# Designing a minibinder for a Chloroflexota PDZ domain-containing protein

The target is a PDZ domain-containing protein from a Chloroflexota bacterium.

Target sequence: MAVEVYVAPGEGASDALLDWLEVEEVVADLHDVRDESTLAGAIAAGAFPFPVTVVGEEMIRGFDPVRLRYALFGGEEAGAGVSVGVDSDGRPVVTEVARGSLAEDAGLEEGDIVLDLGGYRSFSIEQLRNVLEAGRPITLGVRRGSELLRLSLPPREMAA

Starting binder: SLLDFDALAGRFLSEDEVKRILDLLAERFKDVDISVDDLKNSKLTSVQVFKDGDRQIIILFFETDDGSQIVIRIVVRDDKIIAVRVYILPARR

Backbone model:
Amino acid sequence: MAVEVYVAPGEGASDALLDWLEVEEVVADLHDVRDESTLAGAIAAGAFPFPVTVVGEEMIRGFDPVRLRYALFGGEEAGAGVSVGVDSDGRPVVTEVARGSLAEDAGLEEGDIVLDLGGYRSFSIEQLRNVLEAGRPITLGVRRGSELLRLSLPPREMAA
Amino acid sequence: SLLDFDALAGRFLSEDEVKRILDLLAERFKDVDISVDDLKNSKLTSVQVFKDGDRQIIILFFETDDGSQIVIRIVVRDDKIIAVRVYILPARR
């Protein structure tokens, strides 16, 4: 997916966007509008005020990480950032948690056995995968060693 | 500097302020293709100020009543305007 970004480095919101793109490992075509010909191109494209992120047909103005996550990762296409498999007893187990993912933020760990999907104990691994790939809010009941945990994806935000 | 552009951000400009901006631009450049009436019928929607080496770049974003957008790029060095460029983006149909 082509991602184009129009920024004025040294400007607060532009710098925040650049930092966020680096942390999220998003590859983008950067357009530095301090250069006059680049600025003229951005203006012709309606890509202002700065910063602006263009993802496909969507233009996101300012540093808006919520809109950016949805545009870049989508509810369904972003997923929870977790892979699941089946353990030796036939139970769904977390096999990989992507760094920086919603699953990592929720506290999900490799080796967790998924016992409960949204309050239901009877589900297939394909149902679990479909929910995790969709990226919709869900609560998982997991066993981690001797502990039973309930993890919300996405996690509840801490109070400010 | 004759104007504090940071102080102008986020508000409607008075006719006097618009005239002073246009007078300053016309004093430095002979073919500024914009009138007081064009800016008077518009709202200053954003001011962005950033530094590029020893220069300060000021970008003024205006939106007119008909949905056209006017963008004015001003380059300042040593408290003097050294370059001005005006861009007009016509209203969409």

All structures and binding outcomes here are computed predictions, and none comes from an experiment.

## The binder's central strands

What does Q48N, on the binder's first strand, do to the starting design?

Result: Predicted binding is reduced, so the starting design remains the parent sequence, the best so far, on which each candidate is built. Binder Q48 rests against target P49 and F50 and hydrogen-bonds to the backbone of that F50. Asparagine has the same amide on a shorter arm and may fall short, but the model cannot place this candidate reliably enough to tell.

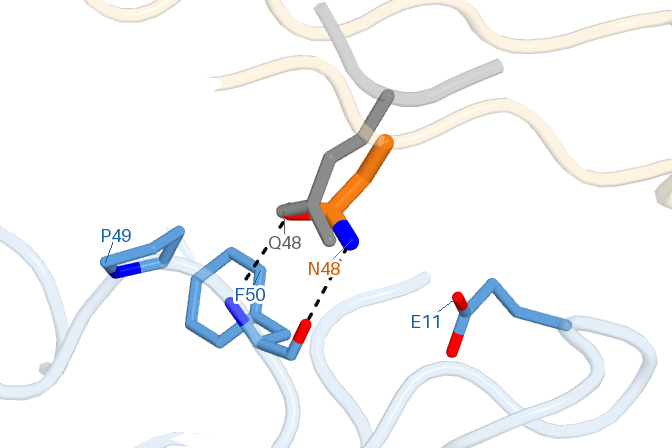
Q48N beside target E11, P49 and F50, with the old side chain gray, the new one orange and target residues blue. Each close-up shows one of several predicted models, with close polar atoms joined by dashes; the discussion ignores those that don't recur across predictions.

How does V71G, on the third strand, fare?

Result: Computed binding goes down, and the edit is dropped. Binder V71 lies against target I43 and F48, whereas glycine makes no lasting contact. Binder F61 now touches I43, apparently without making up for the missing hydrophobic side chain. Glycine also tends to weaken β-strands.

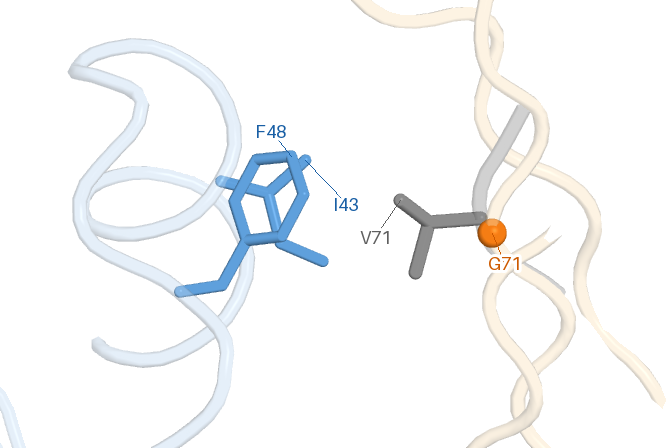
V71G with target I43 and F48.

What happens when R73E reverses a charge on the same strand?

Result: Predicted binding is essentially unchanged, and the parent sequence stays. Binder R73 forms a salt bridge with target E36 and leans on L39. Glutamate keeps the L39 contact but puts a negative charge near E36. The contacts do not explain why this is tolerated, though it suggests that this salt bridge is dispensable.

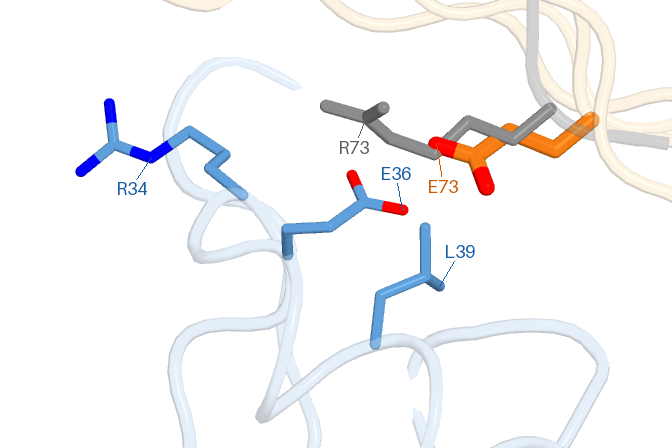
R73E with target R34, E36 and L39.

What comes of pairing Q48M with L89S, on the fourth strand?

Result: Computed binding holds about level, and neither edit is kept. Binder M48 gives up the hydrogen bond and the target P49 contact, lying instead against target A8, E11 and F50. Binder S89 still touches target F48. Elsewhere, binder S46 meets P49 and binder R92 hydrogen-bonds to the F48 backbone, which may offset the losses.

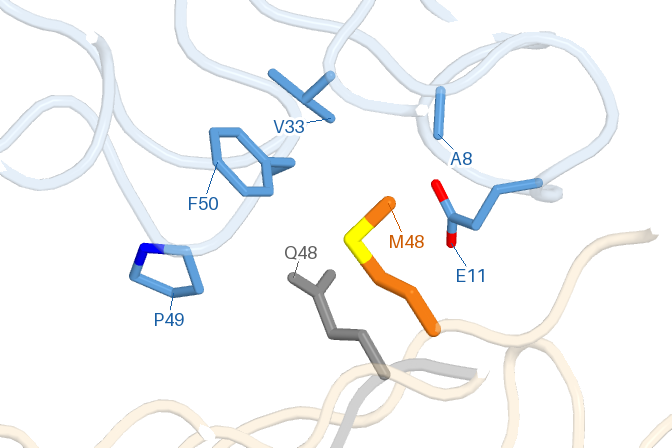
Q48M with target A8, E11, V33, P49 and F50.

## Around the target's F48 loop

How does the second strand take F61W?

Result: The edit is a large predicted loss and is discarded. Binder F61 sits against target F48, P49 and F50, a nonpolar stretch well suited to a phenyl ring. Tryptophan's larger ring system may not fit there, although this candidate has no dependable pose in which to check for crowding.

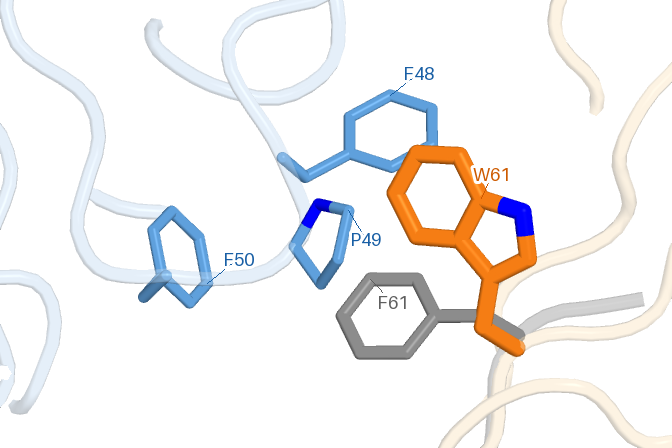
F61W, laid onto the parent sequence's pose, with target F48, P49 and F50.

What is the effect of Q69H, on the third strand?

Result: The candidate is more likely to bind, by the model, and becomes the parent sequence. Both glutamine and histidine touch target F48, while binder V71 loses its contact with that residue. Histidine's flat ring may sit well against the phenylalanine, but the contacts alone do not account for the gain.

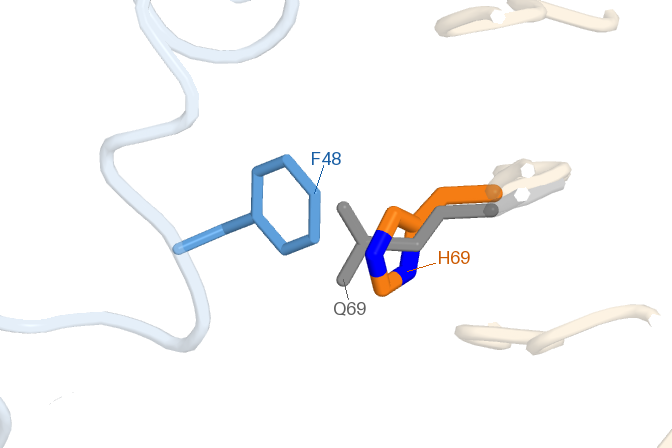
Q69H with target F48.

## The first and third strands

How do the binder edits F50M and V71I fare together?

Result: Computed binding goes up, and both are carried forward. Binder F50 touches target A8, E11 and R34; the more flexible methionine keeps A8 and R34 and trades E11 for P9 and V33. Binder I71, one carbon larger than valine, holds target I43 and regains F48. Binder K51 also gains a backbone hydrogen bond to R34, and binder I57 settles against R34. Closer packing is a plausible cause, but neither edit can be credited alone.

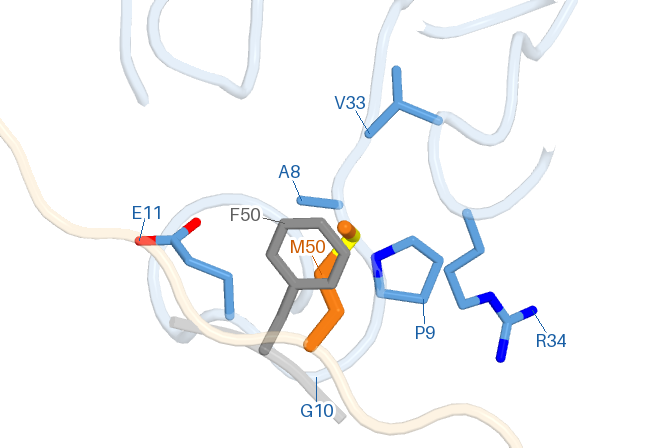
F50M with target A8, P9, G10, E11, V33 and R34.

What does K51R do on the first strand?

Result: Predicted binding barely moves, so K51 stays. Either residue hydrogen-bonds to target R34 through the binder's backbone, which probably explains why swapping one positive side chain for another matters little.

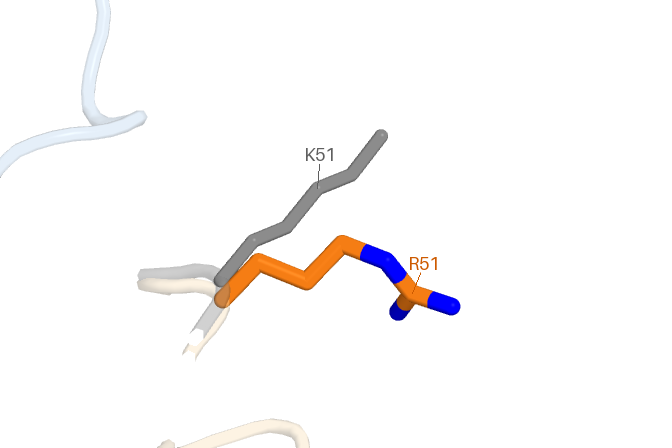
K51R, with no target residue close enough to be drawn.

How does H69W compare with the parent sequence?

Result: The candidate is about as likely to bind, by the model, and H69 is retained. Tryptophan touches target F48 just as histidine does. The site seems to have room for the larger ring without rewarding it.

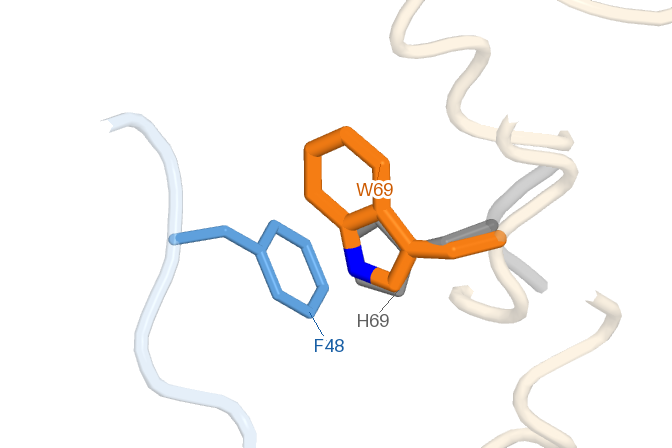
H69W with target F48.

## Facing the target's E36 helix

What follows from R73H?

Result: The edit is computed to be unfavorable and is set aside. Histidine keeps the contact with target L39 but loses the packing and salt bridge with E36. Since glutamate was tolerated here in an earlier parent sequence, lost charge is an incomplete explanation. The stiff ring may fit less well than a flexible chain.

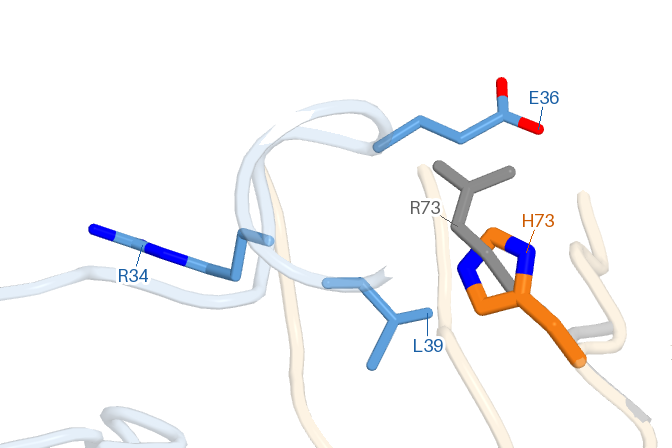
R73H with target R34, E36 and L39.

What is the combined effect of D52E, R73K, R85S and Y87W?

Result: Predicted binding is reduced, and none is adopted. Binder E52 still touches target R34 but lacks the salt bridge made by D52. Binder K73 keeps the E36 salt bridge and L39 contact, adding a hydrogen bond to the R34 backbone. Binder S85 makes a hydrogen bond to E36 in place of a salt bridge. Binder W87 covers target E36, L39, A40 and I43 but loses tyrosine's hydrogen bond to E36. Weaker polar pairing may be responsible, though no edit can be singled out.

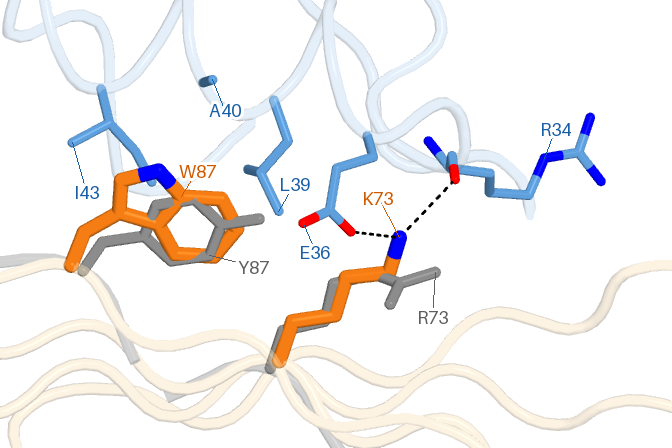
Y87W and R73K with target R34, E36, L39, A40 and I43.

## Across the binder's sheet

How does a candidate with Q48E, K51H, I57R and F61I perform?

Result: The set is a predicted loss, and the parent sequence stands. Binder E48 touches target A8 and F50 but loses P49 and the backbone hydrogen bond, which a charged glutamate cannot donate. Binder I61 keeps target F48 and P49 but no longer reaches F50. Binder H51 and R57 preserve the contacts with target R34, and binder I59 picks up V33. A looser hold on the target's P49 and F50 is one possible cause among these simultaneous changes.

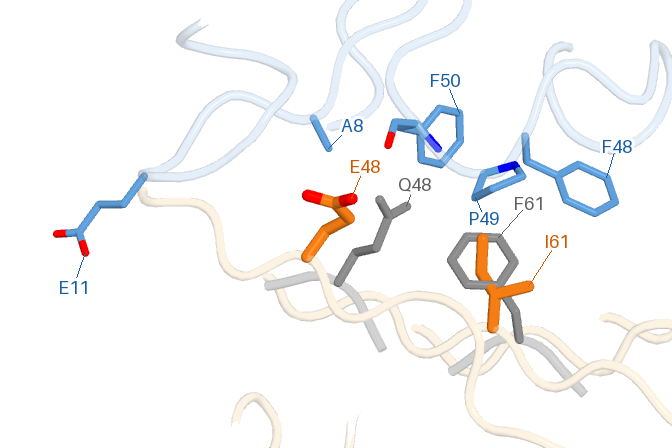
F61I and Q48E with target A8, E11, F48, P49 and F50.

What about Q48H together with H69E?

Result: Computed binding stays much the same, and neither is carried forward. Binder H48 preserves glutamine's contacts, adds packing with target A8 and E11, and hydrogen-bonds to E11. Binder E69 still touches target F48. Binder S46 gains a contact with target P49, V49 a backbone hydrogen bond to E11, and R73 a hydrogen bond to the R34 backbone. Binder Y87, however, loses its E36 hydrogen bond and L39 contact. Gains and losses may cancel.

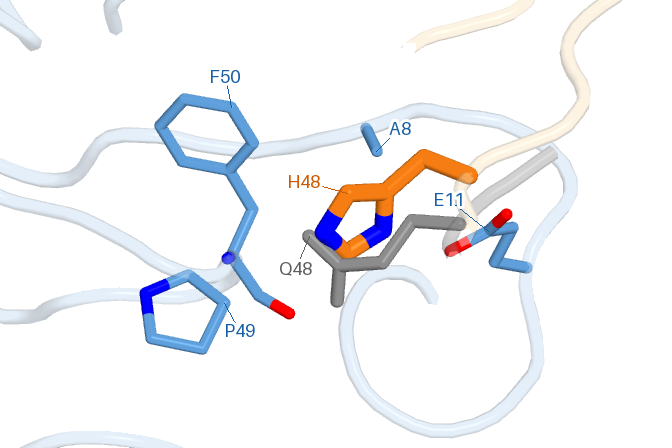
Q48H with target A8, E11, P49 and F50.

What do A26P, I59L, A83K and L89K do as a group?

Result: Predicted binding is improved, and this candidate becomes the parent sequence. Binder K83, on the fourth strand, forms a salt bridge with target E36 where alanine made no lasting contact. Binder K89 keeps target F48, extends to I43 and G46, and hydrogen-bonds to the A44 backbone. Lysine suits such a site because its carbon chain can pack while its tip donates a hydrogen bond. Binder L59 touches target L39 and F50 as isoleucine did, and loop residue P26 has no regular target contact. The lysines are plausible contributors, but no edit is tested alone.

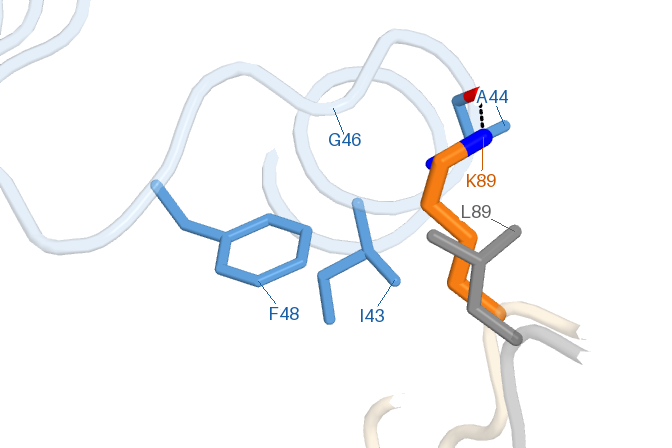
L89K with target I43, A44, G46 and F48.

## The binder's second helix

What does V36L change?

Result: Predicted binding is effectively unchanged, so V36 stays. Neither side chain makes sustained contact with the target. Binder Q48 loses a contact with target E11, with no evident cost.

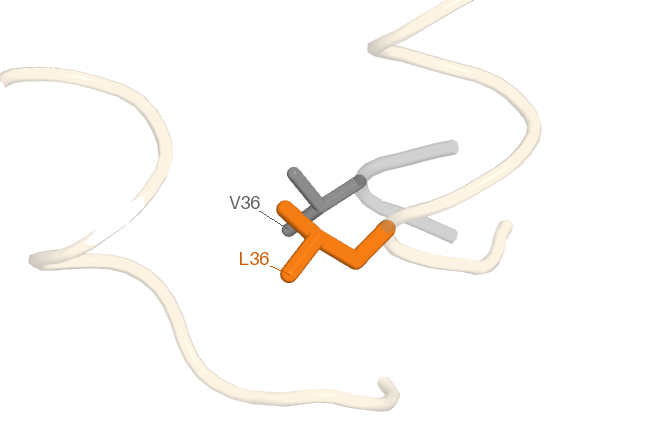
V36L, with no target residue close enough to be drawn.

## What this target wants

The best design carries A26P, F50M, I59L, Q69H, V71I, A83K and L89K. It shows a large predicted gain over the start, with a confidently modelled interface.

Final binder: SLLDFDALAGRFLSEDEVKRILDLLPERFKDVDISVDDLKNSKLTSVQVMKDGDRQIILLFFETDDGSHIIIRIVVRDDKIIKVRVYIKPARR

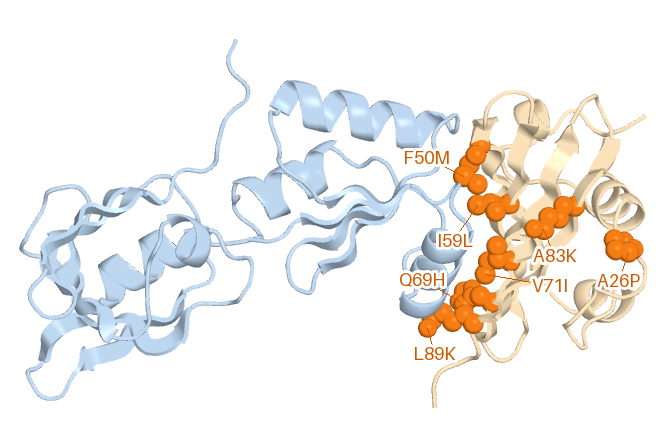
The final complex, with the target pale blue, the binder pale orange and side chains that differ from the start as orange spheres.

The predictions favor a binder sheet that covers target L39, I43 and the F48–F50 loop with well-sized nonpolar side chains: phenylalanine at binder position 61, isoleucine or valine at 71, and leucine or isoleucine at 59. Histidine at 69 is favored over glutamine against target F48, and tryptophan adds nothing further.

On the binder's first strand, the favored design has Q48 bonding to the target's F50 backbone and M50 lying against target A8, V33 and R34. Position 51 works through its backbone and accepts lysine or arginine.

Around target E36, it presents R73, K83, R85 and the hydroxyl of Y87, although the charge at 73 appears optional. Binder K89 combines packing with a hydrogen bond to the target's A44 backbone. Support for M50, I71, K83 and K89 comes only from combined edits.

The predictions argue most strongly against tryptophan at binder position 61, and also against asparagine at 48, glycine at 71 and histidine at 73.